# Fitting an antibody to a tyrosine-rich surface

How does an antibody hold a surface that mixes aromatic rings, exposed backbone and acidic side chains? Rings offer area to cover, but polar groups give up water when buried and need partners in return. This is the problem posed by our target, a BspA family leucine-rich repeat surface protein from Campylobacterales. All structures and changes in binding here are computed, and none has been checked by measurement.

Target sequence: MIKFLKKILSKKYHPKTKEELFDLIKNEEIHLSSIDTSSIVDMSYLFYYSKRKNFSGIEKWNVSNVKNMTSMFCGCKSFNQPLNEWNVSNVKDMYGMFEDCDNFNQRLNGFNVAN

Starting antibody Fv: VH: EVQLVQSGAEVKKPGASVKVSCEASGYNIKYLILNWVRQATGQGPEWMGWMNALYDSKGYAQKFQGRVTLTGDTSISTAYMELSSLRSEDTAVYYCARLGDGLVGGLLYTLDLWGRGTLVTVSS VL: DIVMTQSPSILSASVGDRVTITCRASQTINEYLAWYQQKPAEAPKLLIYKASNLESGVPSRFSGSGSGTEFTLTISSLQPDDFGIYYCQQYGNVRTNFGQGTKVEIK

Structure prediction before any mutation:
């Protein structure tokens, strides 16, 4: 109960469009866990060759409504966050999602269905 | 509603450089991944590279590595392709084009919106 | 780089003909192949994506098929508006490229 309420109360940003989400993630002073991604259906290219080093908090994103994750982390050389709690059951395309992710080494249990 | 508006035709001498602009209207280039493609008369399209202006990231086709520079200015929604050390073989129409946005599955990495092209003529 | 090879280079046909154009990739690109039509003095126009899906507004006489390394574009009944040059594009990786083209011209 308390942890759930704190998680809800800690979400500061509620983007409704992919463009709004792009603007938020570009600002690296915004911790990724503060972003409520529950309204986003398309995350393709979201971090396409991003130079970001710190992806902390992305594992807490609600991706249950996302339908497309194509190339989402393509070219993210430093990306190595655990994504095993992501609900990717609605994702229809993950092509190239981790292409050129040199350091990615995580178990992707939920991803076996989509990839 | 999105349009890609390119700069006008240019005539250059061998050894010069050319800089072609591509302005996105109706949508800022920071939300697009722009590609540059050229086409000489009677030839197929030739991919030159891509630019992600949001992250200032870019990739070049091997043939153009070292001669092409792709840049973007998100404040005026304009991308640029600069090609240096021009030769007569560089005479072509130069296009900017966007990668498909992914909302229609399978369109990703296609070029679904093109500028009208910029003719660059290199002659002595 | 993946080499894209089209055949034939030139195809002469009459209105009403069924025409088939092929595109071969030097390595597998799965289904990530697009077809474009180009008319004189115009930019290429996307016709087909992911080997077989028609882009919005493209007439149903156009169809695509194939996977892996072999792909075809078919026009079931050639119309006057269909004369022009057709290009395939592989987009199976971040370094996309095009075939050399197939000119469809009036017989």
């Amino acid at each position: 109960m308390i942890k759930f309420l704190k998680k809800i109360l800690s979400k500061k940003y509620h983007p409704k469009t992919k463009e709004e989400l792009f603007d938020l993630i570009k600002n690296e002073e915004i911790h990724l866990s503060s972003i409520d991604t529950s309204s986003i259906v398309d995350m393709s290219y979201l971090f396409y060759y991003s130079k970001r080093k710190n992806f902390s908090g992305i594992e807490k994103w609600n991706v249950s409504n996302v339908k497309n994750m194509t190339s989402m982390f393509c070219g993210c050389k430093s990306f190595n966050q655990p994504l095993n709690e992501w609900n990717v059951s609605n994702v229809k395309d993950m092509y190239g999602m981790f292409e050129d992710c040199d350091n990615f080494n995580q178990r992707l249990n939920g991803f076996n269905v989509a990839n | 509603e999105v349009q890609l508006v390119q700069s006008g035709a240019e005539v250059k001498k061998p050894g010069a450089s050319v800089k072609v602009s591509c302005e996105a209207s109706g949508y800022n280039i920071k939300y697009l991944i722009l590609n540059w493609v050229r086409q000489a008369t009677g030839q197929g399209p030739e991919w030159m590279g891509w630019m992600n202006a949001l992250y200032d990231s870019k990739g070049y086709a091997q043939k153009f590595q070292g001669r092409v520079t792709l840049t973007g200015d998100t404040s005026i929604s304009t991308a640029y392709m600069e090609l240096s050390s021009l030769r007569s073989e560089d005479t072509a129409v130069y296009y900017c084009a966007r990668l498909g946005d992914g909302l229609v599955g399978g369109l990703l990495y296609t070029l679904d919106l093109w500028g009208r092209g910029t003719l660059v003529t290199v002659s002595s | 780089d993946i080499v894209m090879t089209q055949s034939p280079s030139i195809l002469s046909a009459s209105v009403g003909d069924r025409v088939t154009i092929t595109c071969r990739a030097s390595q597998t690109i799965n289904e990530y192949l697009a077809w474009y039509q180009q008319k004189p003095a115009e930019a290429p126009k996307l016709l087909i994506y992911k080997a077989s899906n028609l882009e919005s507004g493209v007439p149903s006489r156009f169809s695509g098929s194939g996977s892996g390394t072999e792909f075809t574009l078919t026009i079931s009944s050639l119309q006057p508006d269909d004369f022009g040059i057709y290009y395939c594009q592989q987009y199976g990786n971040v370094r996309t490229n095009f075939g050399q083209g197939t000119k469809v011209e009036i017989k």

Numbering runs sequentially along each chain. Binder residues are marked heavy or light, and each mutant is compared with the working design, the best so far.

## Around the target's tyrosines

Is it true that heavy L99F, in CDR-H3, would leave binding unaffected? Yes, essentially so in the prediction. Leucine and phenylalanine both rest against target Y45, so the ring finds no new partner. Leucine stays.

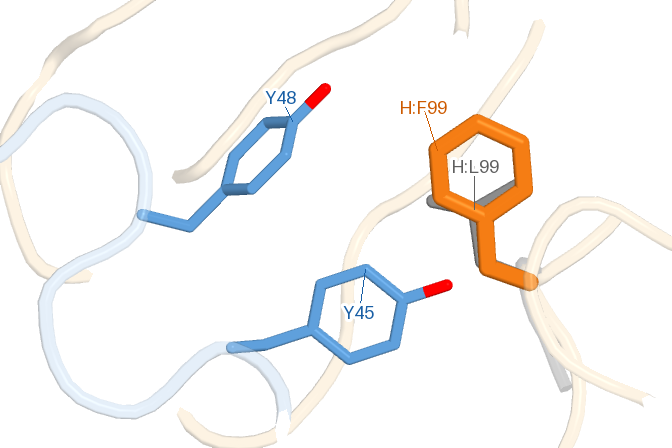
Heavy L99F near target Y45 and Y48, with the old side chain gray, the new one orange and target residues blue. In every panel, a dashed line is a polar contact in that particular model; some don't hold up in repeat predictions, and the text doesn't count them.

Is heavy N52D, in CDR-H2, an upgrade or a downgrade? A large predicted downgrade. Asparagine hydrogen-bonds to the backbone of target Y48, while the aspartate mutant has no reliable pose. Aspartate brings a charge and lacks the amide's hydrogen-bond donor, and either change could spoil that pairing.

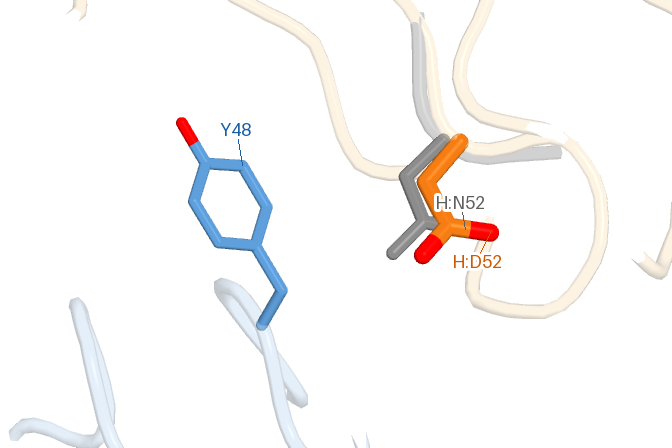
Heavy N52D laid onto the earlier design's pose, beside target Y48.

Could light Y32W, in CDR-L1, cost the binder some grip? Yes, the modelled grip loosens. Both side chains lie against target Y95, so the contacts do not explain the loss. The wider, rigid ring may fit less comfortably.

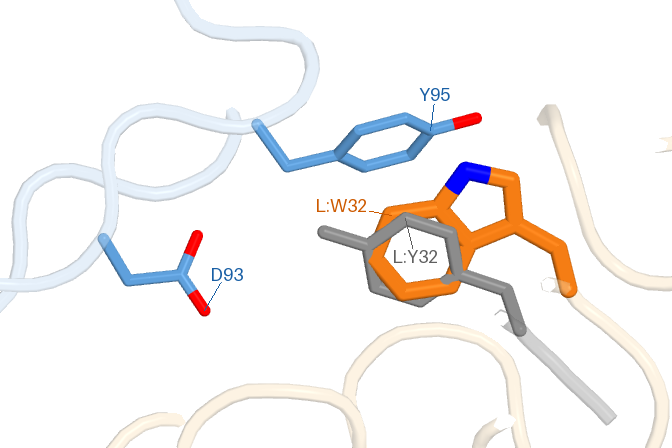
Light Y32W beside target D93 and Y95.

Would light Y32M make binding worse or better? Neither, by prediction. Methionine keeps the contact with target Y95, suggesting that an aromatic ring is optional here. The working design retains tyrosine.

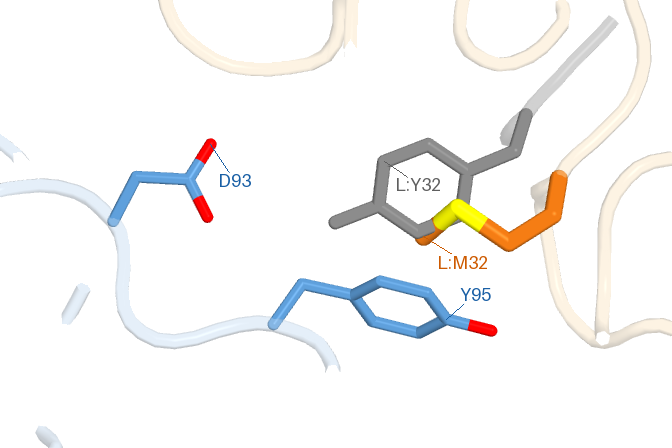
Light Y32M beside target D93 and Y95.

Would heavy L99M leave binding unchanged? No, binding is expected to rise, and this mutant becomes the working design. Leucine leans on target Y45, whereas methionine only grazes target Y48, so the contacts offer no clear reason. An unbranched, flexible chain may settle more easily than leucine or phenylalanine.

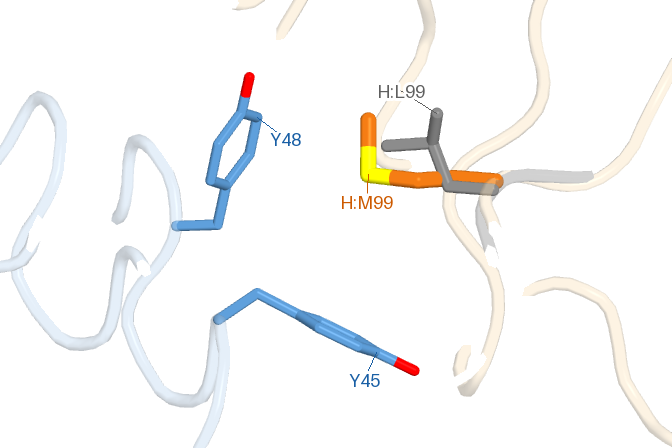
Heavy L99M near target Y45 and Y48.

Is heavy W50L, in CDR-H2, a step up or down? A long step down in predicted binding. Tryptophan spans target Y48 and Y49, and with leucine the complex cannot be modelled with confidence. A small aliphatic group probably cannot replace that broad face.

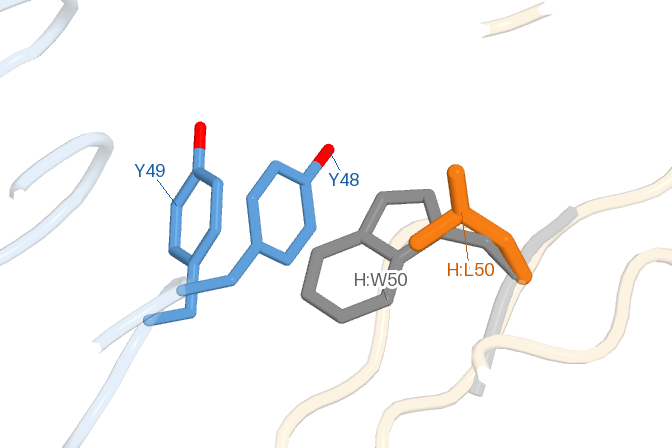
Heavy W50L laid onto the earlier design's pose, near target Y48 and Y49.

## CDR-H3 and the target's loops

Could heavy Y109W weaken the hold? No, the computed hold tightens, and the mutation is carried forward. Tyrosine touches target Y48 and hydrogen-bonds to target S71. Tryptophan preserves both interactions while also packing against target Y45 and S71. It seems to fill more space without sacrificing a polar partner.

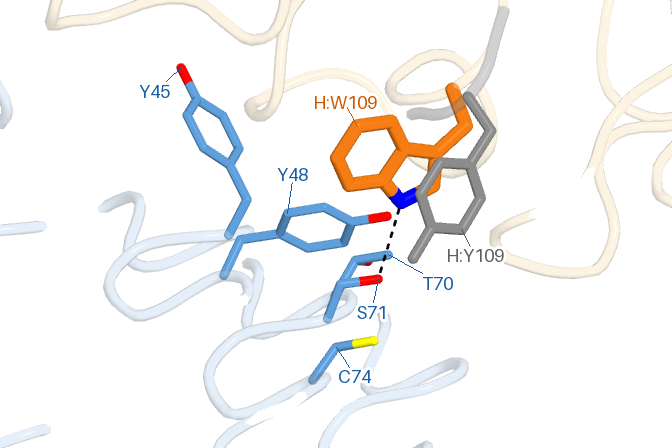
Heavy Y109W among target Y45, Y48, T70, S71 and C74.

Hypothetically, would heavy L108A make this binder worse or better? Worse, the prediction says. Leucine covers target Y45 and T70, but alanine reaches only T70. Nearby, heavy W109 trades target Y48 for Y95. Heavy G100 and W109 gain backbone hydrogen bonds to target Y45, while heavy Y31 loses one. These rearrangements apparently cannot repay the lost nonpolar contact.

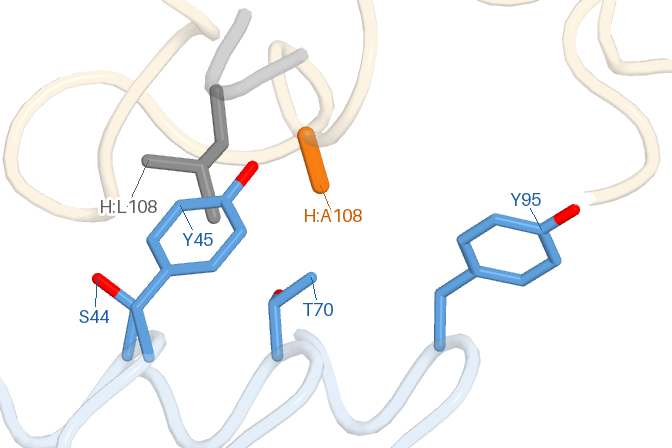
Heavy L108A with target S44, Y45, T70 and Y95.

Is it true that heavy G102K would make no difference? No, predicted binding drops sharply. Glycine's backbone hydrogen-bonds to target N68, and the lysine mutant yields no dependable pose. The loop may need glycine's small size or its freedom to adopt unusual backbone angles.

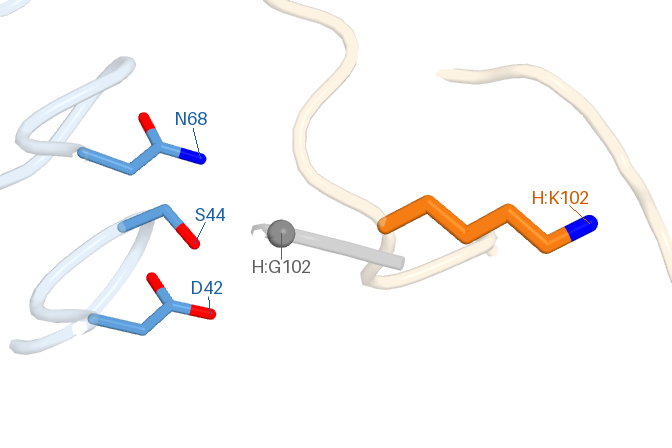
Heavy G102K near target D42, S44 and N68.

## The helical edge

Is heavy Y31V, in CDR-H1, an upgrade or a downgrade? A severe downgrade in the model. Tyrosine lies against target E19, F22 and D23 and hydrogen-bonds to D23. Valine keeps E19, F22 and a backbone bond to target Y45, but loses D23 entirely.

Heavy Y27 also lets go of target E19, and heavy W109 of target Y45, although heavy K30 now touches E19. Tyrosine's reach and hydroxyl therefore seem to support a wider network.

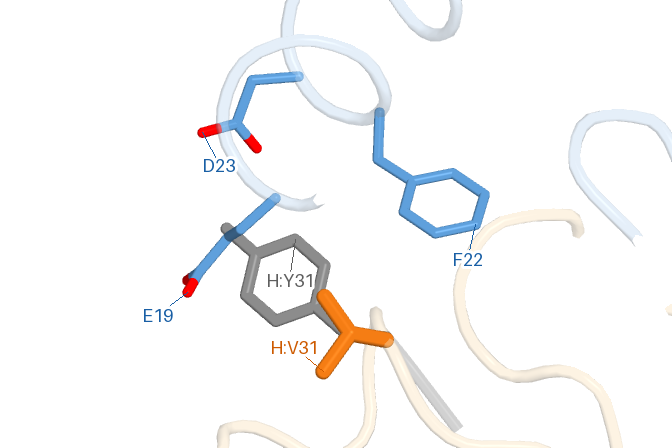
Heavy Y31V against target E19, F22 and D23.

## The light chain and target Y95

Might light N93P, in CDR-L3, cost some grip? No, the predicted grip strengthens, and proline joins the working design. Asparagine merely brushes target E99. Proline nestles against target Y95 and E99, and its backbone hydrogen-bonds to target Y48, though light G92 loses its bond to Y95. The closer fit, perhaps with a stiffer loop, appears to outweigh that loss.

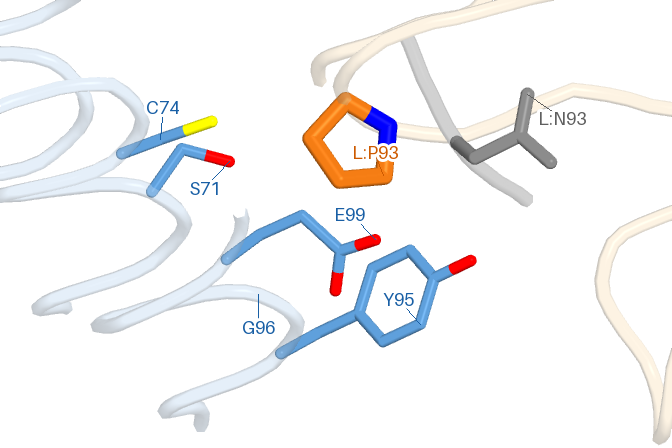
Light N93P among target S71, C74, Y95, G96 and E99.

Would light Y32R make the binder worse or better? Neither, as computed, so tyrosine remains. Arginine keeps the contact with target Y95 and adds a salt bridge to target D93. Elsewhere, heavy Y55 gains a backbone bond to target K51, and light P93 touches target C74. The cost of stripping water from the charges may cancel these gains.

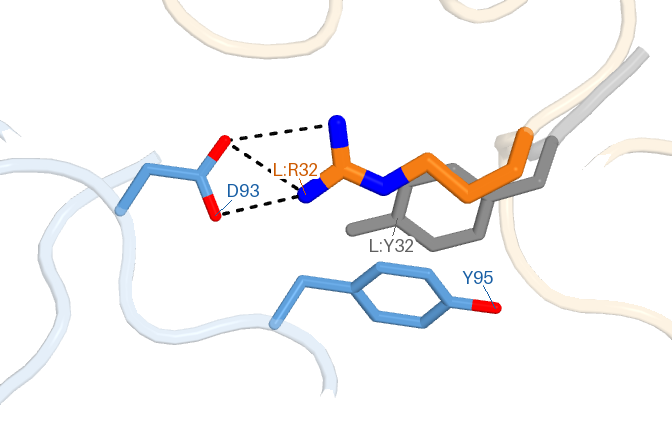
Light Y32R beside target D93 and Y95.

## CDR-H2 and the stretch around target Y48

Would binding be unaffected by heavy W50N? No, it is predicted to fall. Asparagine hydrogen-bonds to target Y48, and light P93 picks up target C74, but tryptophan's packing on target Y48 and Y49 disappears. The new bond may explain why this loss is milder than with leucine, yet neither replacement supplies the broad ring.

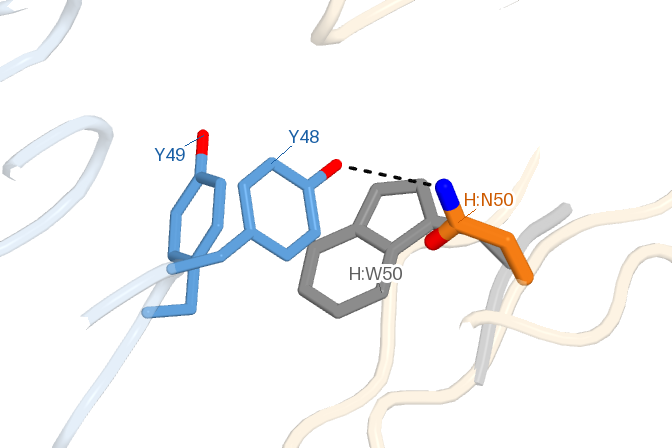
Heavy W50N near target Y48 and Y49.

Is heavy Y55V a move up or down? Far down, in predicted binding. Tyrosine hydrogen-bonds to the backbone of target L46 and sits against target F47 and S50. The valine mutant has no trustworthy pose, plausibly because it lacks both the length and the hydroxyl.

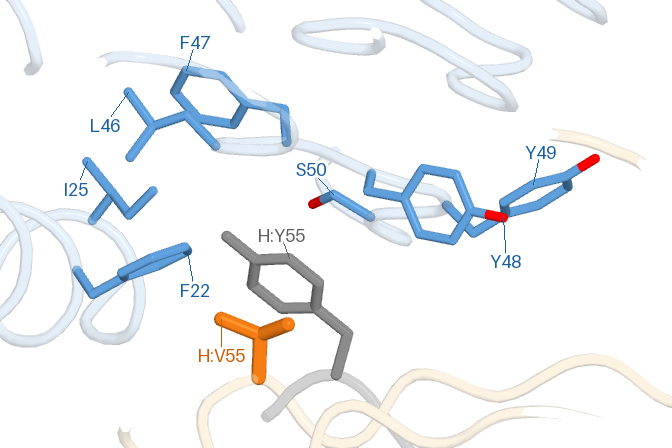
Heavy Y55V with target F22, I25, L46, F47, Y48, Y49 and S50.

Could heavy N52K loosen the grip? Yes, the modelled grip weakens greatly. No convincing pose emerges to show what replaces asparagine's bond to the backbone of target Y48. Since both charges fare badly here, the position seems to need a compact, neutral amide.

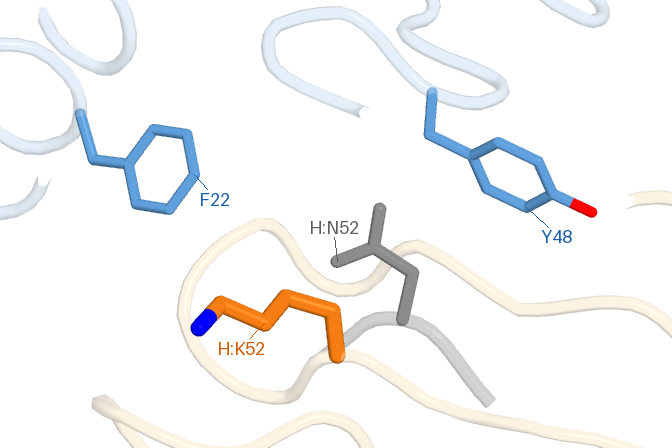
Heavy N52K near target F22 and Y48.

## What this target wants

The best design carries heavy L99M + heavy Y109W + light N93P. Its interface is modelled with confidence, and it is predicted to bind far better than the starting antibody.

Final sequence: VH: EVQLVQSGAEVKKPGASVKVSCEASGYNIKYLILNWVRQATGQGPEWMGWMNALYDSKGYAQKFQGRVTLTGDTSISTAYMELSSLRSEDTAVYYCARMGDGLVGGLLWTLDLWGRGTLVTVSS VL: DIVMTQSPSILSASVGDRVTITCRASQTINEYLAWYQQKPAEAPKLLIYKASNLESGVPSRFSGSGSGTEFTLTISSLQPDDFGIYYCQQYGPVRTNFGQGTKVEIK

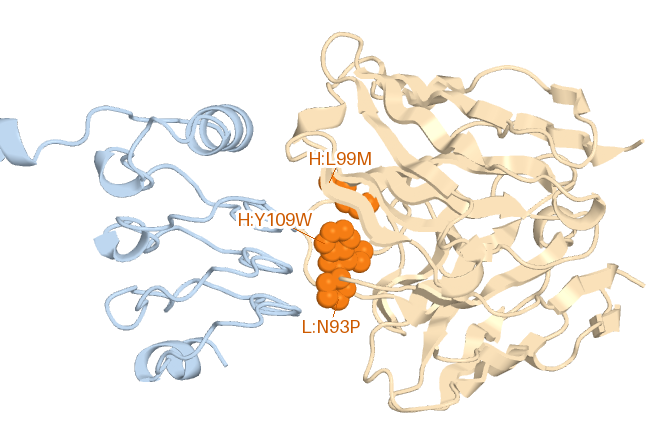
The final complex, with the target pale blue, the binder pale orange and side chains that differ from the start as orange spheres.

The predictions favor generous coverage of target Y45, Y48, Y49 and Y95. That means tryptophan at heavy 50 and 109, leucine at heavy 108, flexible methionine at heavy 99 and proline at light 93.

They also favor keeping particular hydrogen bonds: heavy Y31 to target D23, heavy N52 and Y55 to the target's backbone, and the backbone of heavy G102 to target N68. Light 32 is more forgiving, accepting tyrosine, methionine or arginine about equally.

The changes to avoid, on these predictions, are shrinking heavy 31, 50, 55 or 108, placing a charge at heavy 52, replacing heavy G102 with lysine, and putting tryptophan at light 32.